Engineer: A lone tryptophan sits amid the helical site on our target, transcription elongation factor GreA from a Candidatus Colwellbacteria bacterium.

The target sequence is: MAKEVKEYLTIEKKKELELELNNLKTVRRKEIADAIEWSKSLGDLAENAEYSQAREDQARCEARIGELETILQNAIITNSNESRNGVSVGSVVVVNNMESEEINTFTIVGSEEVDLDSGKISNESPLGSALLGKNEGDTVTFMAPKGQVNYKIKKIN

The starting minibinder, 66 residues long, is: SSEAEIMAAYERLKRDFYNVFIGANSEEALRKLERVLERAEEKGVPEKKREPFKGGIEKVRRKLAQ

The predicted pose of the binder on its target:
């Protein structure tokens, strides 16, 4: 079963990816086409490492274009105002570990914005997905590598 | 230089030139391409093998003139 991947992006990240896509389609493709044409002039196409590298660069460029087109087609722009309706992508969530009583703060982000050092976790992770849609005071249970964890949501935002 | 040394210089020319050529869009890149080719000439790479690189340099030069 193929996974349908939803991409949650900030407006800034979406614009960044759109600029990358445009550069690949309008600049990089032409650069690679020039390199293919030039490398052919070296002769010996079957033994021509430069031609082979240019063809590999073309394949990588086209693959990235396809990836970006898929990401942008499936993108869901984060909306900071959705915190009224519980945890959403873009939410900053303060939780209490019910066993240890430790307080942790997480920010729910899309896969392109994950930064574990700053507490930015994927909406697709076990913890992120368990937090989505929950409200202040709710208890969230998820499976971590070391076993089941129970958090209580203390604050959203 | 031995034939082996000339072939090694030619392989280096091909690699170094390609790395600068793709995306070359500045006078600095053009000068780098010219130096890579000059180095290969100094190492004894024959004119026949250097000819396509002169073509590549001219392509970049025309692009910059636009």
């Amino acid at each position: 079963m193929a996974k349908e991947v939803k991409e949650y992006l900030t407006i800034e990240k979406k614009k960044e990816l759109e600029l990358e896509l445009n550069n690949l389609k309008t600049v990089r493709r032409k650069e690679i086409a020039d390199a293919i044409e030039w490398s052919k002039s070296l002769g010996d196409l079957a033994e021509n490492a430069e031609y082979s590298q240019a063809r590999e660069d073309q394949a990588r460029c086209e693959a990235r274009i396809g990836e970006l087109e898929t990401i942008l087609q499936n993108a869901i722009i984060t909306n900071s105002n959705e915190s009224r309706n519980g945890v959403s992508v873009g939410s900053v969530v303060v939780v209490n570990n019910m066993e240890s009583e430790e307080i942790n703060t997480f920010t729910i982000v899309g896969s392109e914005e994950v930064d574990l050092d700053s507490g930015k976790i994927s909406n697709e992770s076990p913890l992120g997905s368990a937090l989505l849609g929950k409200n202040e005071g709710d208890t969230v249970t998820f499976m971590a590598p070391k076993g089941q964890v129970n958090y209580k949501i203390k604050k959203i935002n | 230089s031995s034939e082996a040394e000339i072939m090694a210089a030619y392989e280096r020319l091909k690699r170094d030139f390609y790395n600068v050529f793709i995306g070359a869009n500045s006078e600095e890149a053009l000068r780098k391409l010219e130096r890579v080719l000059e180095r290969a000439e100094e190492k004894g790479v024959p004119e026949k093998k250097r000819e396509p690189f002169k073509g590549g340099i001219e392509k970049v030069r025309r692009k910059l003139a636009q």

How do they meet?

Analyst: That tryptophan, Trp38, touches the binder's Phe17 and Phe21 from helix 1 and Phe53 from helix 3. Around it the target offers nonpolar Ala35 and Leu42 and acidic Asp34, Glu50 and Asp57. Every structure and binding effect here is a computed prediction, with no experiment behind it.

Engineer: The binder's Phe21 rests against target Ala35 and Trp38. Should Phe21→Lys be avoided?

Analyst: Yes, predicted binding drops sharply against the incumbent, our best design so far, which is currently the starting one. No reliable pose emerges. Lysine probably puts a charge where the ring covers nonpolar surface.

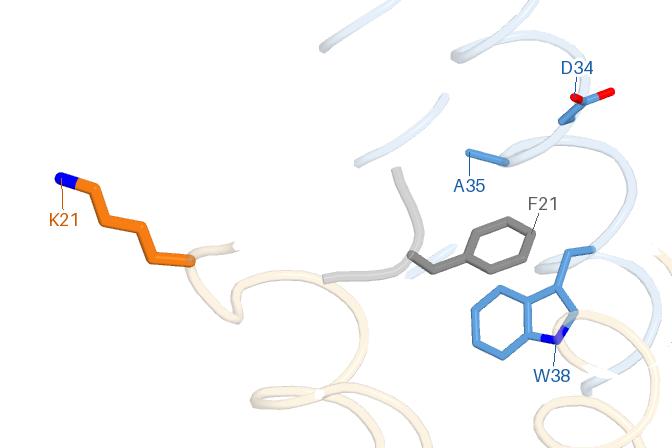
Phe21→Lys is overlaid on the earlier pose, with the old side chain gray, the new one orange, and target Asp34, Ala35 and Trp38 blue. Dashes in these pictures mark polar contacts in a single prediction; only those that persist from model to model count as bonds in the text.

Engineer: Gain, loss or no change from Phe21→Arg, at that same contact?

Analyst: A large predicted loss, again without a dependable pose. Arginine can stack on tryptophan, but apparently cannot replace a neutral ring here.

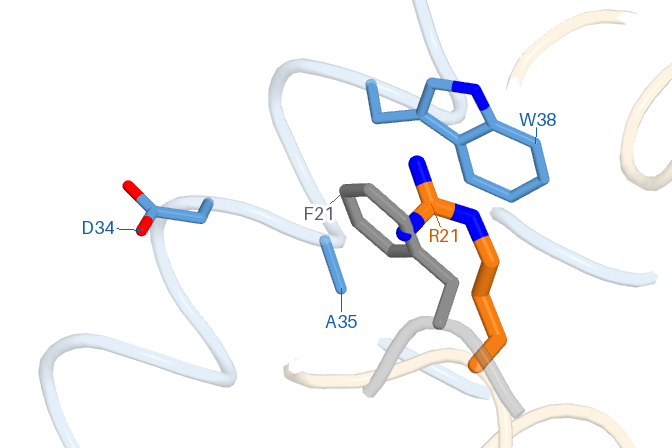
Phe21→Arg is shown with target Asp34, Ala35 and Trp38.

Engineer: The binder's Phe53 lies against target Trp38 and Leu42. Is Phe53→Glu a downgrade from the incumbent?

Analyst: Yes, a predicted downgrade, and the binder's placement becomes uncertain. A carboxylate likely pays to shed water beside those hydrophobic side chains.

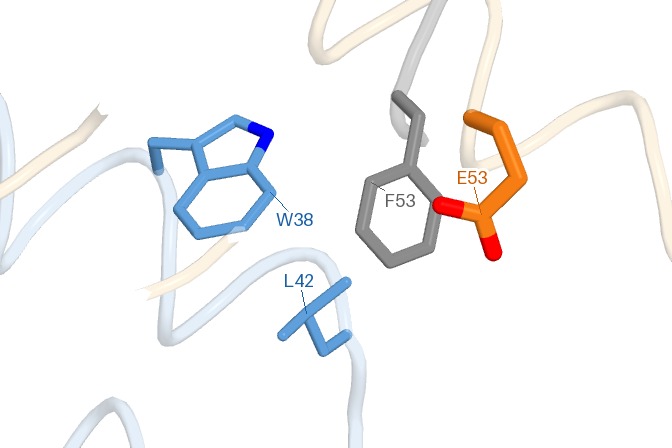
Phe53→Glu is overlaid on the earlier pose beside target Trp38 and Leu42.

Engineer: Lys14, in binder helix 1, touches target Leu42 and Glu50. Does the Lys14→Arg design retain less affinity than the incumbent?

Analyst: No, it is predicted to retain about the same, so lysine stays. Arginine forms a salt bridge with Glu50 but leaves Leu42, while binder Tyr18 loses its packing against target Ala54. The changes may cancel.

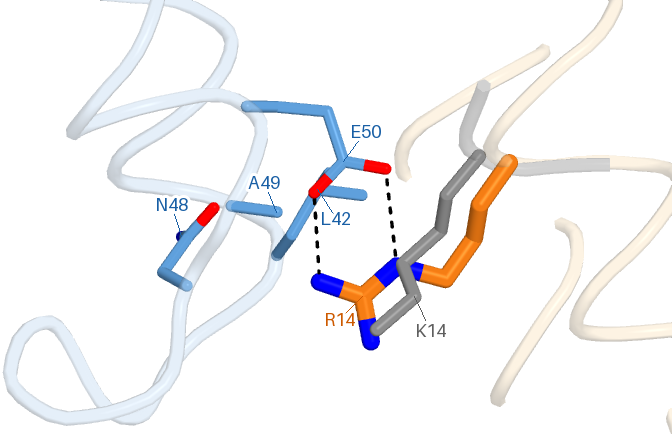
Lys14→Arg is shown with target Leu42, Asn48, Ala49 and Glu50.

Engineer: Back at the binder's ring on target Ala35 and Trp38, would Phe21→Asp outcompete the incumbent?

Analyst: No, it would be expected to lose, and it has no convincing pose. Either charge fares poorly here, suggesting that the hydrophobic ring is what matters.

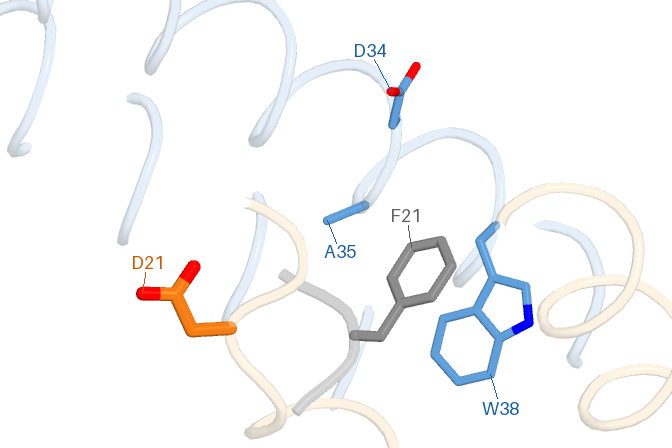
Phe21→Asp is overlaid on the earlier pose beside target Asp34, Ala35 and Trp38.

Engineer: Lys59, in binder helix 3, makes salt bridges with target Asp34 and Glu37. Should Lys59→His be avoided?

Analyst: No, it boosts predicted binding and becomes the incumbent. Histidine gives up the bridges, but hydrogen-bonds to Asp34 and rests against it. A compact contact may be worth more than exposed charge pairs made by a flexible lysine.

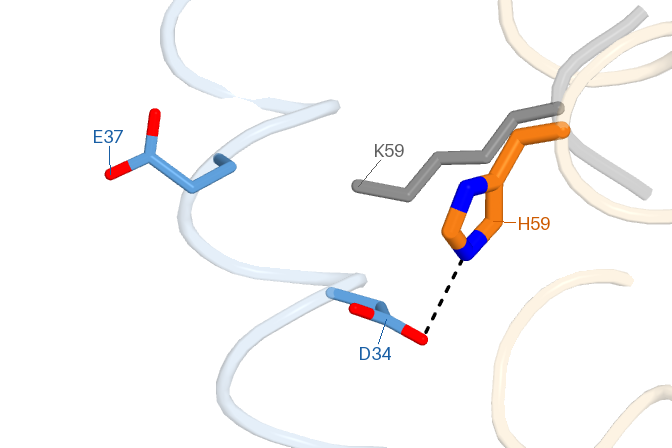
Lys59→His is shown with target Asp34 and Glu37.

Engineer: Tyr18, in binder helix 1, touches target Trp38, Glu50, Gln53 and Ala54, and hydrogen-bonds to Asp57 and the Ala54 backbone. Gain, loss or no change from Tyr18→Trp?

Analyst: A large computed loss, with no trustworthy pose. Tryptophan is bulkier and lacks the hydroxyl, so it probably cannot reproduce that fit or those bonds.

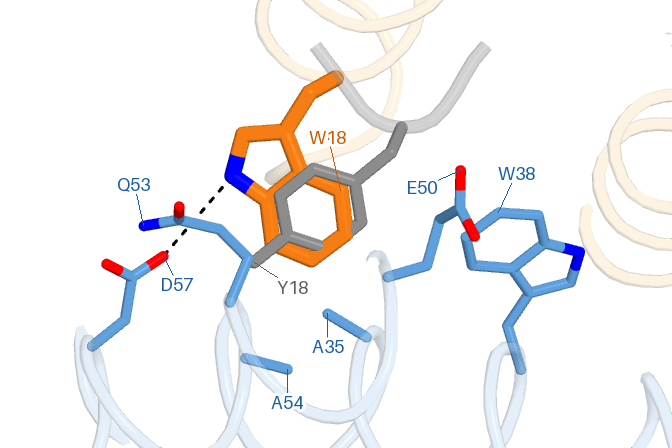
Tyr18→Trp is shown with target Ala35, Trp38, Glu50, Gln53, Ala54 and Asp57.

Engineer: Pro52, in binder helix 3, touches target Ser41 and Leu42, and its backbone hydrogen-bonds to Trp38. Should Pro52→Val count as a downgrade?

Analyst: No, it is a predicted upgrade, and joins His59 in the incumbent. Valine keeps those contacts and adds packing against Trp38. Binder Tyr18 gains target Ala35, while binder Phe53 loses Leu42. The added packing could help, as could freeing the helix from proline's constraints.

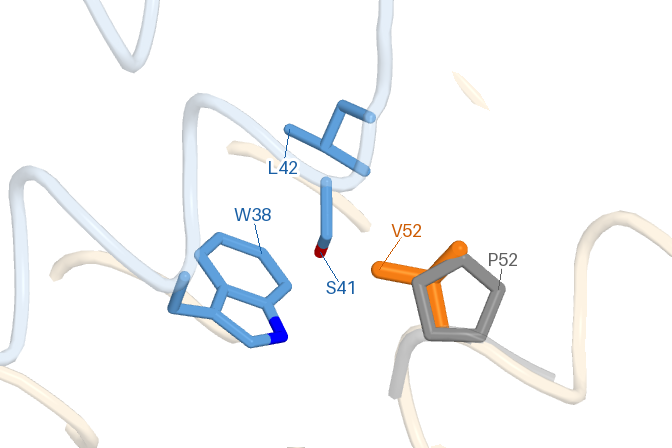
Pro52→Val is shown with target Trp38, Ser41 and Leu42.

Engineer: Lys43, in binder helix 2, has no lasting contact with the target. Does Lys43→Tyr retain less affinity?

Analyst: No, modelled affinity is about the same, and the mutation is not kept. Tyrosine doesn't engage the target either, which likely explains it.

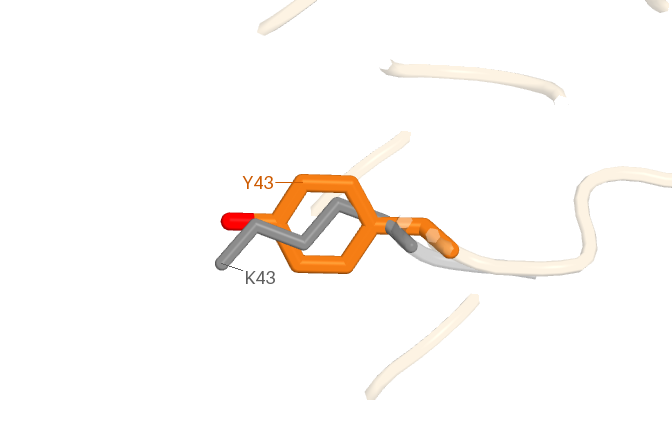
Lys43→Tyr is shown with no target residue near enough to draw.

Engineer: Ile22, in a binder loop, now nestles against target Arg28, Ala35 and Asp57. Would Ile22→Asp outcompete the incumbent?

Analyst: No, it is predicted to lose badly, with no settled pose. Aspartate might pair with Arg28, but removing nonpolar packing and bringing negative charge near Asp57 probably cost more.

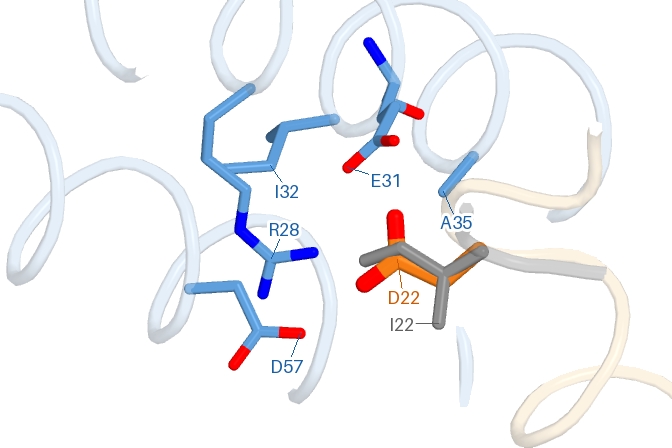
Ile22→Asp is overlaid on the earlier pose beside target Arg28, Glu31, Ile32, Ala35 and Asp57.

Engineer: The binder's Phe17 leans on target Trp38. Should Phe17→Leu be avoided?

Analyst: Yes, computed binding falls steeply, and no clear pose remains. Leucine is hydrophobic too, so the flat ring's shape seems to matter.

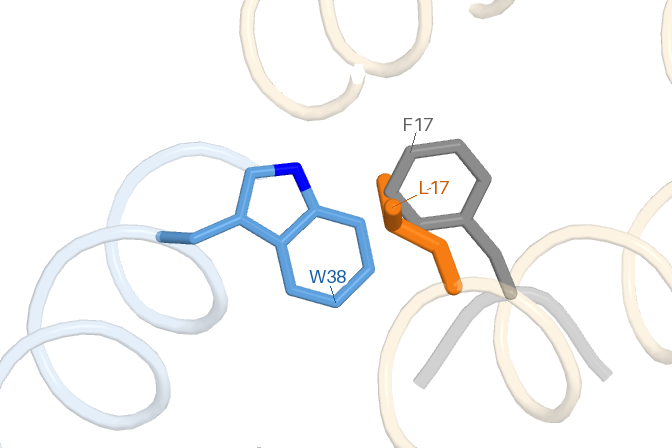
Phe17→Leu is shown with target Trp38.

Engineer: Lys63, in binder helix 3, now only grazes target Asp34. Gain, loss or no change from Lys63→Glu?

Analyst: A large predicted loss. Glutamate forms a salt bridge with target Lys30 but sits near the like charge of Asp34. The binder shifts, making some new contacts while its Lys14, Arg15 and Tyr18 lose target Leu42, Glu50 and Ala35, respectively. Repulsion at the edge may unsettle the whole interface.

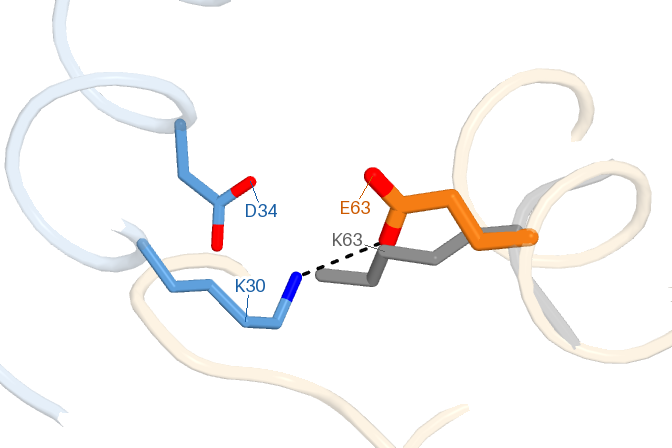
Lys63→Glu is shown with target Lys30 and Asp34, the old binder overlaid on the new pose.

Engineer: Tyr10, in binder helix 1, just brushes target Leu42. Is Tyr10→Phe a downgrade?

Analyst: No, essentially a lateral move in the predictions, so tyrosine stays. Phenylalanine makes no consistent contact, and binder Val52 loses packing against target Trp38 and Ser41. The hydroxyl appears dispensable.

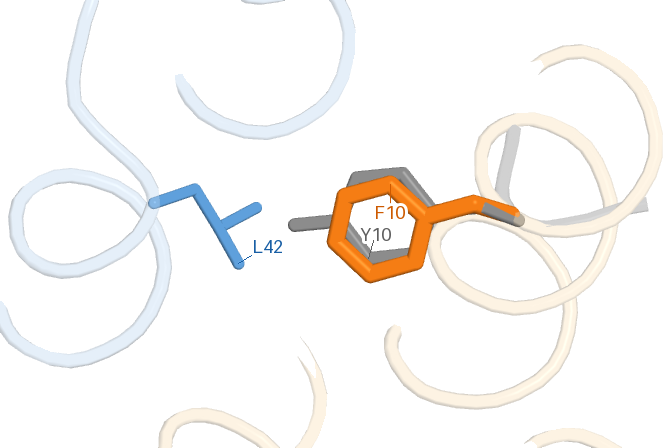
Tyr10→Phe is shown with target Leu42.

Engineer: The binder's Tyr18 now spans target Ala35, Trp38, Glu50 and Gln53, still bonding to Ala54 and Asp57. Does Tyr18→Arg retain less affinity?

Analyst: Yes, far less is predicted. Arginine touches Trp38 and pairs with Glu50, but tyrosine's hydrogen bonds vanish. The pose moves, and among other changes binder Phe21 leaves Ala35. A salt bridge seems a poor substitute for tyrosine's broad fit.

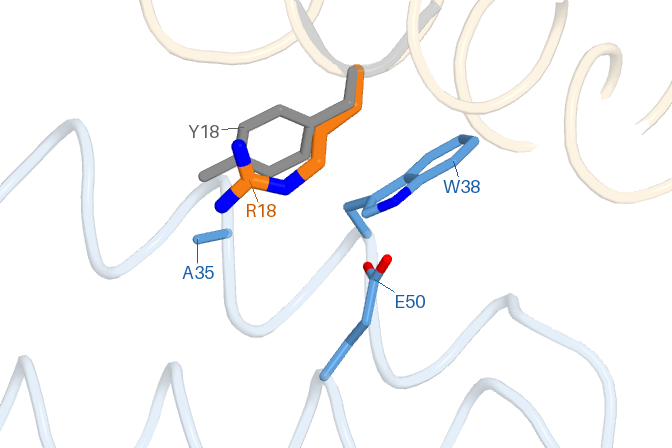
Tyr18→Arg is shown with target Ala35, Trp38 and Glu50, the old binder overlaid on the new pose.

Engineer: Would Ile22→Val, shortening the binder side chain against target Arg28, Ala35 and Asp57, outcompete the incumbent?

Analyst: Plausibly not; they are predicted to be evenly matched, and isoleucine stays. Valine only skims Arg28 and Ala35, while binder Lys14 gains a salt bridge to target Glu50. A smaller residue seems tolerable if it remains nonpolar.

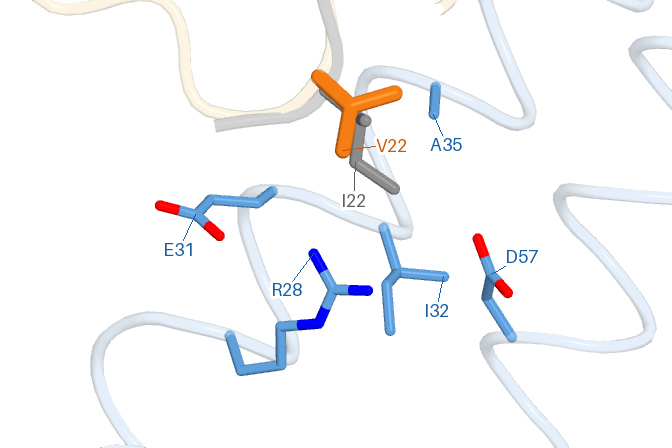
Ile22→Val is shown with target Arg28, Glu31, Ile32, Ala35 and Asp57.

Engineer: The binder's Val52 contacts target Trp38, Ser41 and Leu42, with a backbone hydrogen bond to Trp38. Should Val52→Ala be avoided?

Analyst: No, it improves predicted binding and becomes the incumbent. Alanine keeps the backbone bond but packs only against Leu42, so contacts don't explain the gain. It favors helices more than valine, and valine more than proline, which could account for their order.

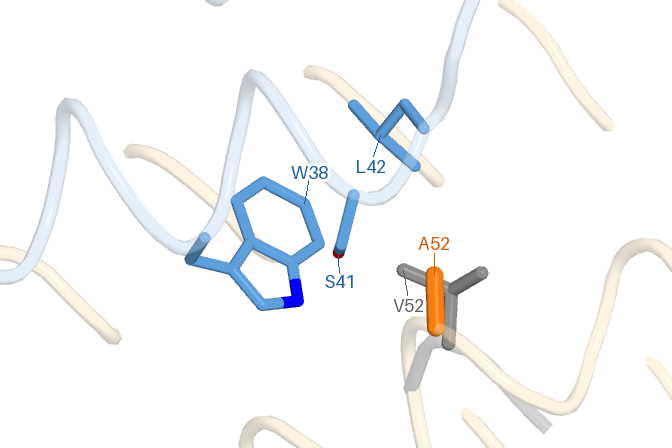
Val52→Ala is shown with target Trp38, Ser41 and Leu42.

Engineer: In this incumbent, binder Lys43 still makes no regular target contact. Gain, loss or no change from Lys43→Tyr?

Analyst: No real change is predicted, and lysine stays. Tyrosine again finds no steady partner, presumably because it lies outside the interface.

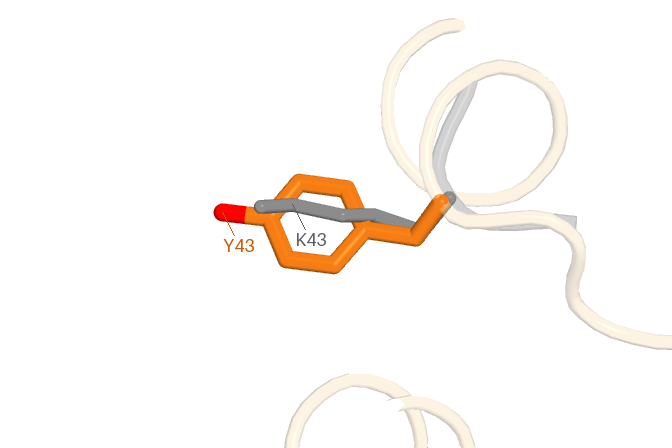
Lys43→Tyr is shown with no target residue within drawing range.

Engineer: Is Phe17→Trp, enlarging the binder's ring against target Trp38, a downgrade?

Analyst: Yes, a large predicted downgrade. The new ring still meets Trp38, but binder Tyr18 loses that contact, and binder Arg15 loses its backbone bond to target Glu50. Binder Ile22 gains target Glu31, and binder Lys63 pairs with target Asp34. The extra bulk may nudge helix 1 out of its fit.

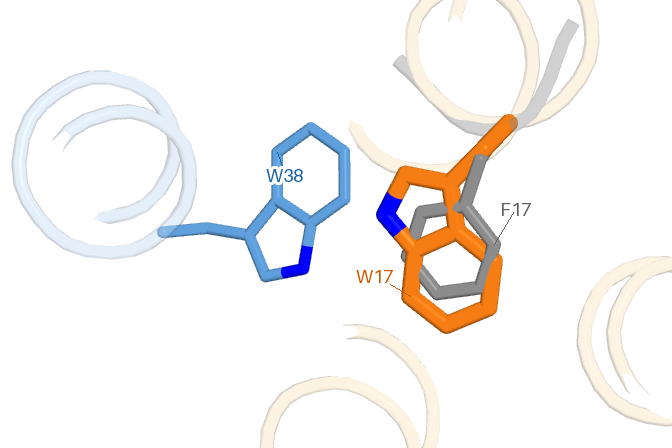
Phe17→Trp is shown with target Trp38.

Engineer: The binder's Phe21 now covers target Asp34, Ala35 and Trp38. Does Phe21→Trp retain less affinity?

Analyst: Yes, much less is expected. Tryptophan keeps the same partners, while binder Tyr18 loses Ala35. Crowding is possible, though the contacts hardly explain so large a drop.

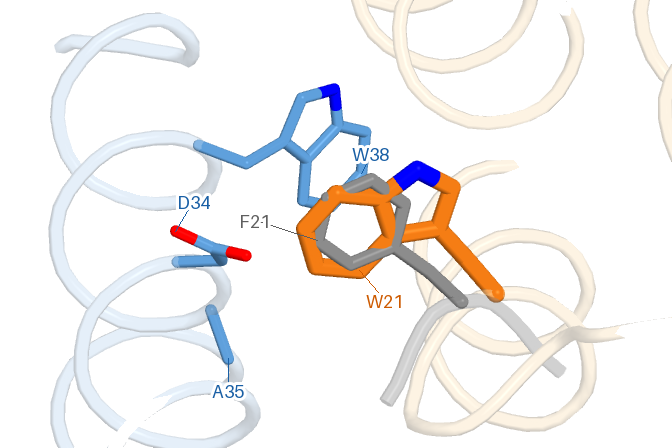
Phe21→Trp is shown with target Asp34, Ala35 and Trp38.

Engineer: Which design comes out best overall?

Analyst: The one carrying Lys59→His and Pro52→Ala, the latter reached through valine. It is predicted to bind far better than the start, with a confidently modelled interface.

Its sequence is: SSEAEIMAAYERLKRDFYNVFIGANSEEALRKLERVLERAEEKGVPEKKREAFKGGIEHVRRKLAQ

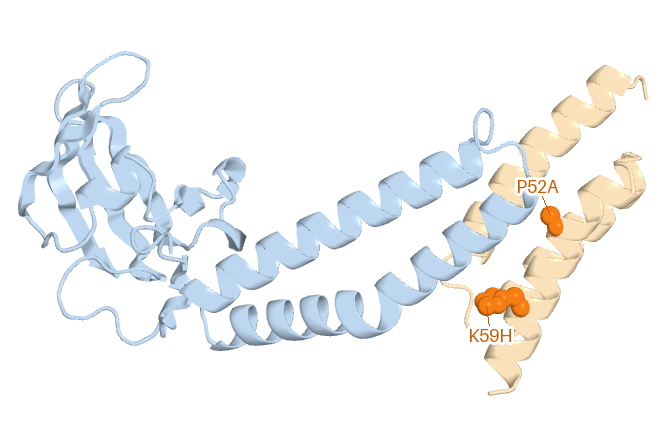
The final complex is shown with the target pale blue, the binder pale orange, and side chains that differ from the start as orange spheres.

Engineer: So what does this target want from a binder?

Analyst: The predictions favor closely fitted aromatic rings around target Trp38: phenylalanine at binder positions 17, 21 and 53, and tyrosine at 18, which also hydrogen-bonds to target Asp57 and the Ala54 backbone. Around that core, they favor isoleucine or valine at binder position 22, alanine at 52 with its backbone bonded to Trp38, and histidine at 59 against target Asp34. Binder positions 10, 14 and 43 tolerate the substitutions tried.

On the binder, they argue against charge at 18 or 21, acidic residues at 22, 53 or 63, leucine at 17, and tryptophan at 17, 18 or 21. In this core, neither a bigger ring nor a new salt bridge is predicted to make up for a side chain that fits.